User: The target is a Knr4/Smi1-like domain-containing protein from Actinomycetes.

Target sequence: MVGKRWWTVMEFGEFDALVLRTREGLRTQDYPEGFFPFDSWRSSEEEIERVEQELDVRLPGQYKEFMVRHGGGAFLFVDLLPVVAPGPRAEDLVSVNRDSLRETGFLAVAPVGTGDWWGFTLTGTECDEAVDLRSHDDGLREREAPGFLDFLVRHGLGCDS

Starting nanobody, numbered sequentially: QVQLVESGGGLVQAGGSLRLSCAASRRTSSISLMAWFRQAPGKEREFVAKIILSTGATTYGDSVKGRFTISRDNAEYLVYLQMDSLKPEDTAVYYCAAEARIYIGGRLVPQVYWGQGTQVTVSS

Predicted complex (target, then binder):
Amino acid sequence: MVGKRWWTVMEFGEFDALVLRTREGLRTQDYPEGFFPFDSWRSSEEEIERVEQELDVRLPGQYKEFMVRHGGGAFLFVDLLPVVAPGPRAEDLVSVNRDSLRETGFLAVAPVGTGDWWGFTLTGTECDEAVDLRSHDDGLREREAPGFLDFLVRHGLGCDS
Amino acid sequence: QVQLVESGGGLVQAGGSLRLSCAASRRTSSISLMAWFRQAPGKEREFVAKIILSTGATTYGDSVKGRFTISRDNAEYLVYLQMDSLKPEDTAVYYCAAEARIYIGGRLVPQVYWGQGTQVTVSS
Repeated sequence: MVGKRWWTVMEFGEFDALVLRTREGLRTQDYPEGFFPFDSWRSSEEEIERVEQELDVRLPGQYKEFMVRHGGGAFLFVDLLPVVAPGPRAEDLVSVNRDSLRETGFLAVAPVGTGDWWGFTLTGTECDEAVDLRSHDDGLREREAPGFLDFLVRHGLGCDS
Repeated sequence: QVQLVESGGGLVQAGGSLRLSCAASRRTSSISLMAWFRQAPGKEREFVAKIILSTGATTYGDSVKGRFTISRDNAEYLVYLQMDSLKPEDTAVYYCAAEARIYIGGRLVPQVYWGQGTQVTVSS
């Protein structure tokens, strides 16, 4: 108990268990198969590397592993940009960030729905591991979670981590 | 409460095209995604397509991929299903659906709403 409260950044083992439990709980609500609120638009490591080169950034390790294992799209209460769009009209990591990244120092990964974005703050070309909220009104940032999996548990699954 | 209104159904010859529309009420700013389903007589309801309104990302059922296109307009909460290369097996009632994120008992929950459906009949 003590170690988890003070030292634990969410790890994939614990994260995957929470996701499975949440998905099982939702299936009792008779969701239509294709409408189930978890998508899986996965990206290959090669596709992710190409996007990192195109944007001239280094993405956080948890984010990259998540996109390989789970993928973008709906994650219950959060809509994640796919790394590469599944079609020509869809937004993806590149299309949303290409023109704003240098100006803002911020890589957007999920829209809040108010014009604000959740994403990673950059230092040089390196994305911070923490997830911040960037306000569209003034560009101010607020720390939302210490890592991408913690963010998904808190805002996607609606759990306290 | 979300209200969904479908339009554009009808009779079309095989090989033809048809465009369905679905409008959601303005009180539905909490809608996160919209989708089309269909149900042929004696069969279970089948997923056709969905679109995440915030990103434009789309997903298609295997039986319609490459022939159908779901899209949104810039006004939001209005989606279309463009159906090309129609086949007799596409004959069904097509239902619009939406997921809204609403508070129930102080918790945020996803809630699915359905339209009344519109008939599409494809003659050989």

All structures and binding outcomes here are computed, with no measurement to confirm them.

Would changing the binder's threonine 55 to histidine in CDR2 and arginine 101 to phenylalanine in CDR3 compromise its hold?

Expert: Yes, the predicted hold weakens, so the starting design remains the running best. Thr55 packs against target Leu81 and Pro111, while Arg101 forms a salt bridge with target Asp79 and hydrogen bonds to the nearby backbone. Phenylalanine cannot replace those polar bonds, a plausible cost, but the mutant has no reliable pose to check.

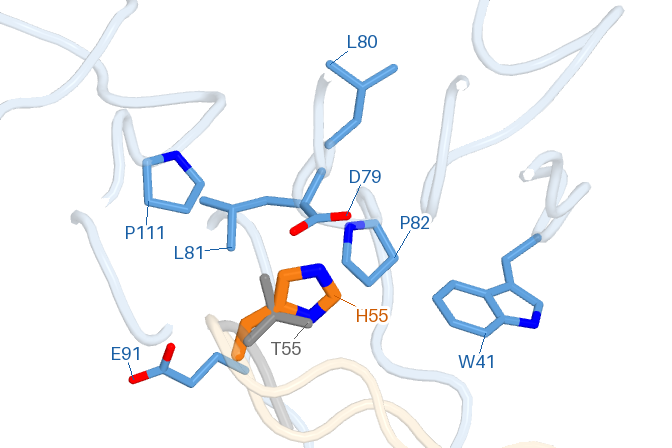
Threonine 55 to histidine near target Leu81 and Pro111, with the old side chain gray, the new one orange and target residues blue. Here and below, any dashes link polar atoms that lie close in one sampled model; the description keeps to bonds found in a majority of the models.

User: Is affinity lost or gained with serine 32 to threonine, leucine 33 to isoleucine, threonine 58 to isoleucine and valine 112 to arginine?

Expert: Predicted affinity is lost. Ser32 in CDR1 and Thr58 in CDR2 hardly engage the target, but Leu33 in CDR1 and Val112 in CDR3 both lie against its Phe35. Charged arginine may suit that aromatic surface poorly, though the mutant's placement is uncertain and no single change can be blamed.

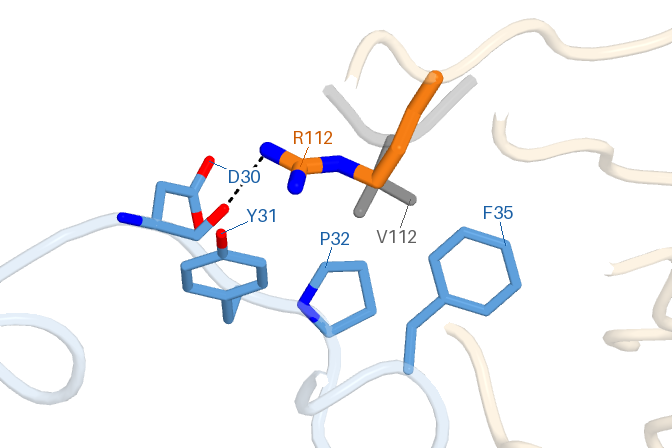
Valine 112 to arginine near target Tyr31 and Phe35.

User: Does binding survive threonine 55 to leucine and proline 110 to alanine intact?

Expert: Yes, and it is predicted to improve greatly, making this the running best. Leu55 keeps the backbone hydrogen bond to target Glu91 and extends its packing to target Gly73, Asp79 and Leu80. In CDR3, Ala110 only grazes target Tyr31 and Phe77, where proline packed, while binder Arg101 gains contact with target Val78. Leucine's larger nonpolar surface may explain the gain, but neither change is tested alone.

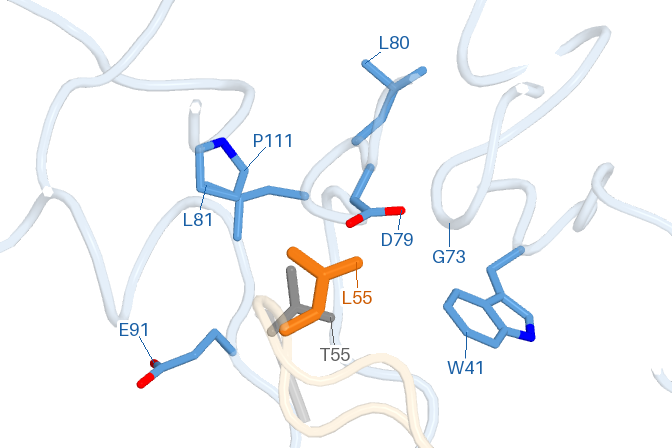
Threonine 55 to leucine near target Asp79, Leu80 and Leu81.

User: How would binding shift with serine 32 to aspartate and alanine 110 back to proline?

Expert: It is expected to weaken. Ser32 only brushes target Asp79, and aspartate puts a like charge beside it, suggesting repulsion. The restored proline packs against target Phe77 without recovering its original hydrogen bond to target Tyr31, and may also contribute.

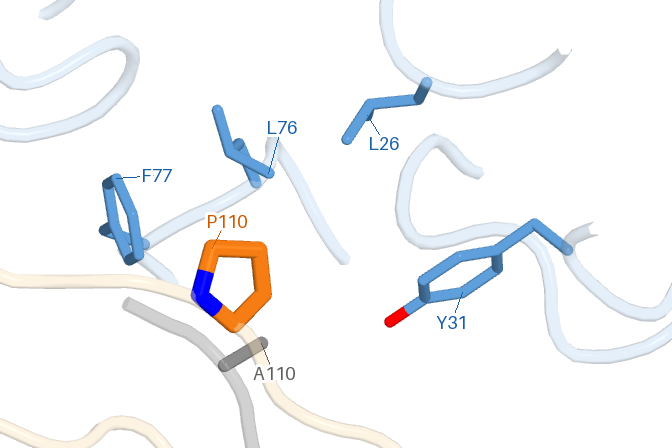
Alanine 110 to proline near target Tyr31 and Phe77.

User: Would alanine 35 to glutamate in CDR1 and leucine 108 to methionine in CDR3 compromise the hold?

Expert: Yes, severely, according to the prediction. Ala35 sits against target Phe35, and Leu108 against target Phe77. No dependable pose emerges, but a larger, charged glutamate could be hard to accommodate against an aromatic ring.

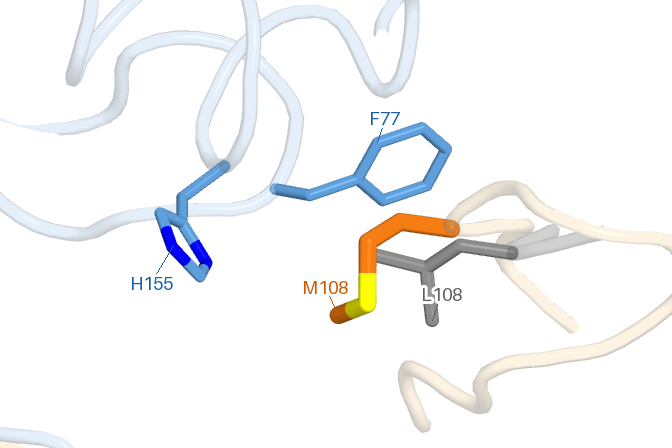
Leucine 108 to methionine near target Phe77, with the mutant laid onto the earlier design's pose.

User: Does glutamate 99 to isoleucine, in CDR3, lose or gain affinity?

Expert: It gains predicted affinity and becomes the running best. Glutamate scarcely reaches target Tyr31 and Phe35, whereas isoleucine packs against both and against Pro37, suggesting that this patch prefers a nonpolar partner. Among other adjustments, binder Arg101 gains a hydrogen bond to the backbone of target Val78, while binder Val112 loses target Phe35.

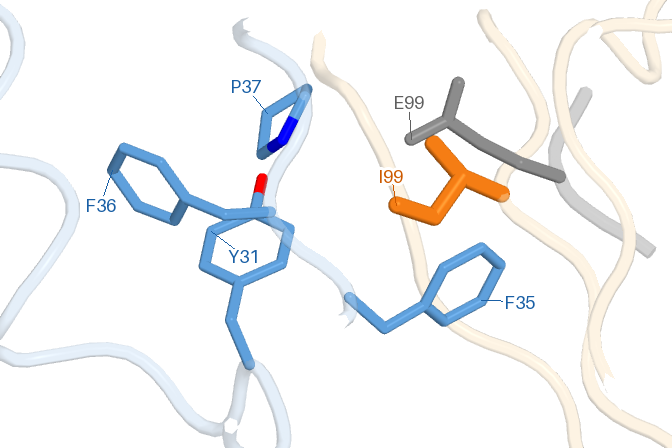
Glutamate 99 to isoleucine near target Tyr31, Phe35 and Pro37.

User: Does binding survive lysine 50 to asparagine and alanine 57 to valine, both in CDR2?

Expert: Yes, predicted binding is about the same, and the running best stays. Position 50 trades a salt bridge with target Asp39 for a hydrogen bond to the backbone of target Gly34. Val57 keeps target Trp41 and adds Pro82 and Pro86, while binder Ile52 loses that tryptophan. Gains and losses may cancel.

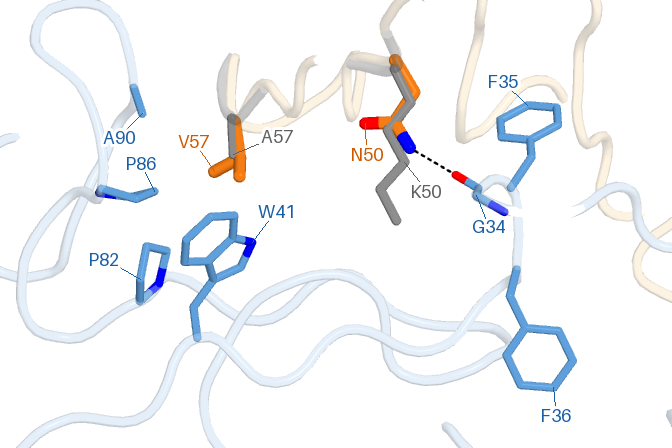
Alanine 57 to valine and lysine 50 to asparagine near target Gly34, Trp41 and Pro82.

User: How would binding shift with leucine 55 to methionine?

Expert: It is predicted to hardly shift, so leucine stays. Methionine gives up target Pro111 but picks up packing with Leu80 and Glu91, and the backbone hydrogen bond persists. Either nonpolar chain seems to fit.

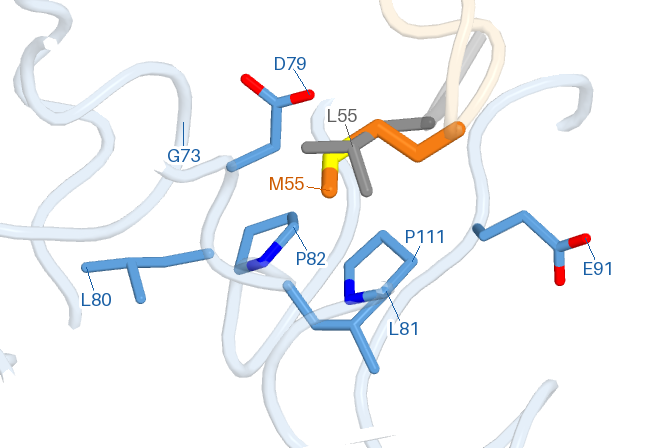
Leucine 55 to methionine near target Leu80, Glu91 and Pro111.

User: Would serine 32 to aspartate, isoleucine 52 to valine, leucine 55 to glutamine and alanine 98 to valine compromise the hold?

Expert: Yes, the computed hold is far weaker, with no trustworthy pose. In CDR2, Ile52 packs against target Trp41, Gly73, Ala74 and Asp79, while Ala98 in CDR3 only skims target Phe35. Shortening Ile52, making position 55 polar and again putting aspartate near target Asp79 could each contribute.

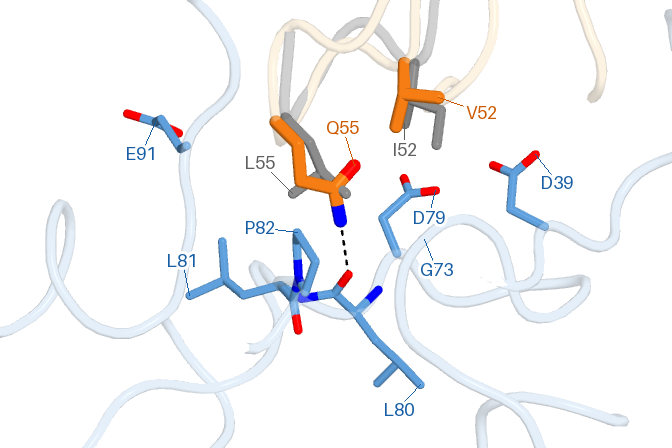
Leucine 55 to glutamine and isoleucine 52 to valine near target Gly73, Asp79 and Leu81.

User: Is affinity lost or gained with leucine 33 to phenylalanine and alanine 98 to glycine?

Expert: Modelled affinity is lost. Phe33 keeps target Phe35 and Ala74 and adds Pro37, while position 98 remains marginal. The contacts do not explain the loss.

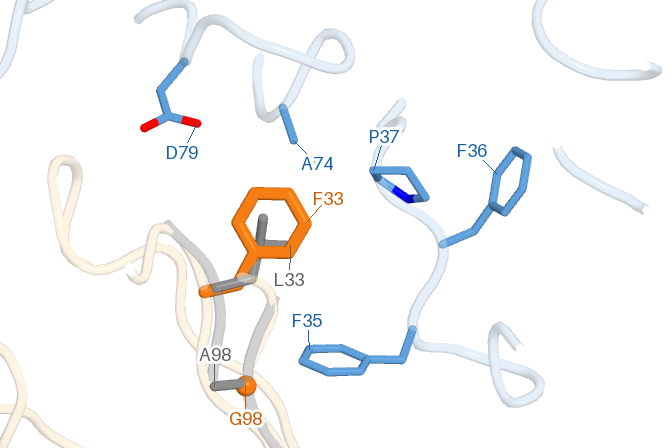
Leucine 33 to phenylalanine and alanine 98 to glycine near target Phe35, Pro37 and Ala74.

User: Does binding survive alanine 97 to tyrosine and isoleucine 99 to valine, both in CDR3?

Expert: No, it is predicted to weaken sharply. Tyr97 still meets target Phe35, but Val99 loses isoleucine's packing against target Tyr31, Phe35 and Pro37. Binder Ala35 also loses its contact, and Arg101 its bond to target Val78. Valine may be too short, or bulky tyrosine may displace its neighbors.

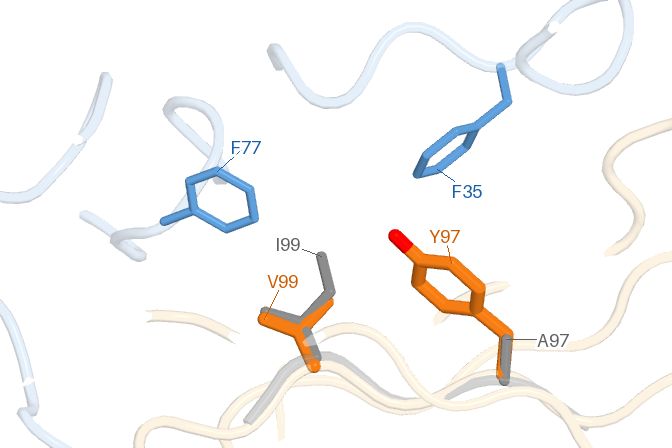
Isoleucine 99 to valine and alanine 97 to tyrosine with target Phe35 and Phe77, the old binder laid onto the new pose.

User: How would binding shift with serine 32 to alanine, leucine 33 to serine, alanine 57 to isoleucine and valine 112 to leucine?

Expert: It is expected to strengthen, and all four changes enter the running best. Ile57 reaches beyond target Trp41 to Pro82 and Pro86, and Leu112 adds target Phe35 to Tyr31 and Pro32. Ala32 makes no steady contact, Ser33 keeps target Phe35 but loses Ala74, and binder Ile52 loses target Trp41. The added nonpolar packing may outweigh these losses, though credit belongs to the set.

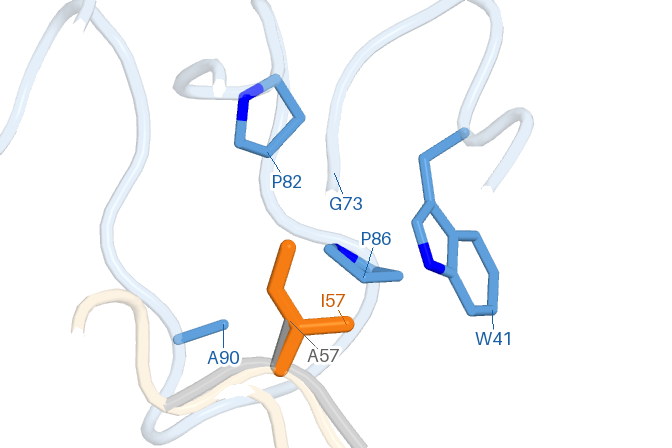
Alanine 57 to isoleucine near target Trp41, Pro82 and Pro86.

User: Would leucine 108 to arginine and leucine 112 back to valine compromise the hold?

Expert: Unlikely; the predicted hold is about the same, and the running best stays. Arg108 lies against target Phe77 as leucine does, perhaps using its long hydrocarbon stem. Val112 loses target Phe35, which suggests that this particular contact is dispensable.

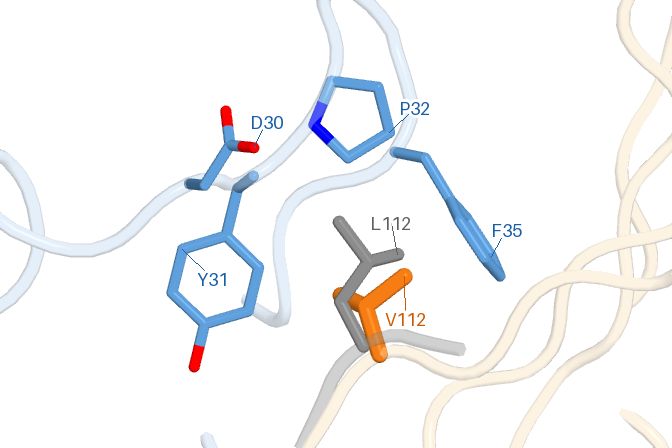
Leucine 112 to valine near target Tyr31, Pro32 and Phe35.

User: Is affinity lost or gained with serine 33 to glycine, alanine 35 to glycine, isoleucine 52 to arginine and leucine 55 to tryptophan?

Expert: Predicted affinity falls steeply, and the mutant cannot be placed with confidence. The glycines remove side chains that touch target Phe35, while arginine and tryptophan may crowd the surface around target Asp79, where Ile52 and Leu55 fit.

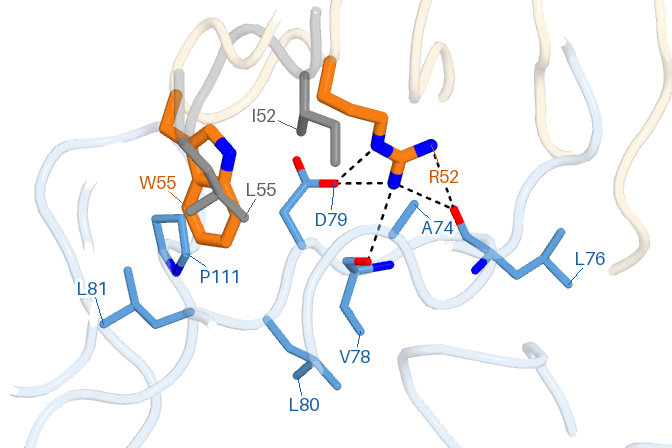
Leucine 55 to tryptophan and isoleucine 52 to arginine near target Asp79 and Leu81.

User: Does binding survive alanine 97 to leucine intact?

Expert: Yes, it is predicted to stay about level, so alanine remains. Leucine keeps target Phe35 and adds Pro32, and hydrogen bonds appear from binder Lys50 to target Gly34 and binder Ala110 to target Gln29. There seems to be room, but the extra contacts bring no clear benefit.

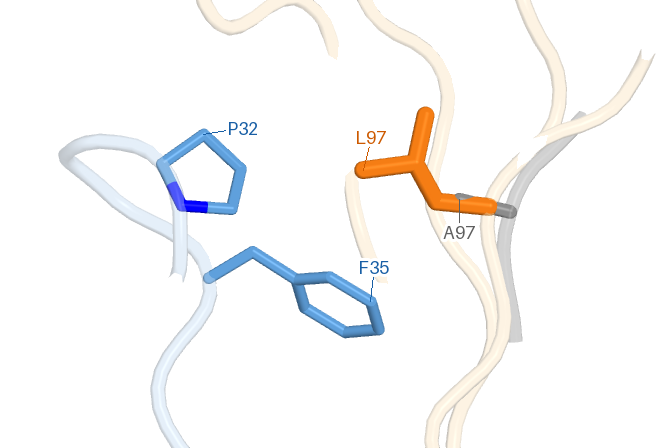
Alanine 97 to leucine near target Pro32 and Phe35.

User: Which design is best overall, and what does this target want from a binder?

Expert: The best design carries Ala32, Ser33, Leu55, Ile57, Ile99, Ala110 and Leu112, and is predicted to bind far better than the start, with a confidently modelled interface.

Final sequence: QVQLVESGGGLVQAGGSLRLSCAASRRTSSIASMAWFRQAPGKEREFVAKIILSLGITTYGDSVKGRFTISRDNAEYLVYLQMDSLKPEDTAVYYCAAIARIYIGGRLVAQLYWGQGTQVTVSS

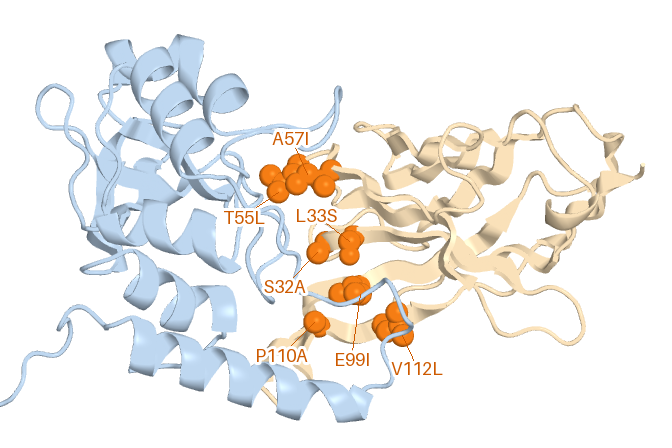
The final complex, with the target pale blue, the binder pale orange and side chains that differ from the start as orange spheres.

The predictions favor nonpolar cover for target Tyr31, Pro32, Phe35 and Pro37. Binder Ile99 has the clearest support, alongside small Ala35, leucine or valine at 112, alanine or leucine at 97, and the unchanged framework residues Phe37 and Trp114. In CDR2, they favor leucine or methionine at 55 against target Leu81 and, less certainly, isoleucine at 57 against target Trp41, Pro82 and Pro86.

They also favor keeping binder Arg101 and Ser54 as polar partners for target Asp79, although Ser54 is never varied. Judging from mutants with several changes, the binder should avoid acidic residues at 32 and 35, very bulky ones at 52 and 55, and tyrosine at 97 paired with a shorter side chain at 99.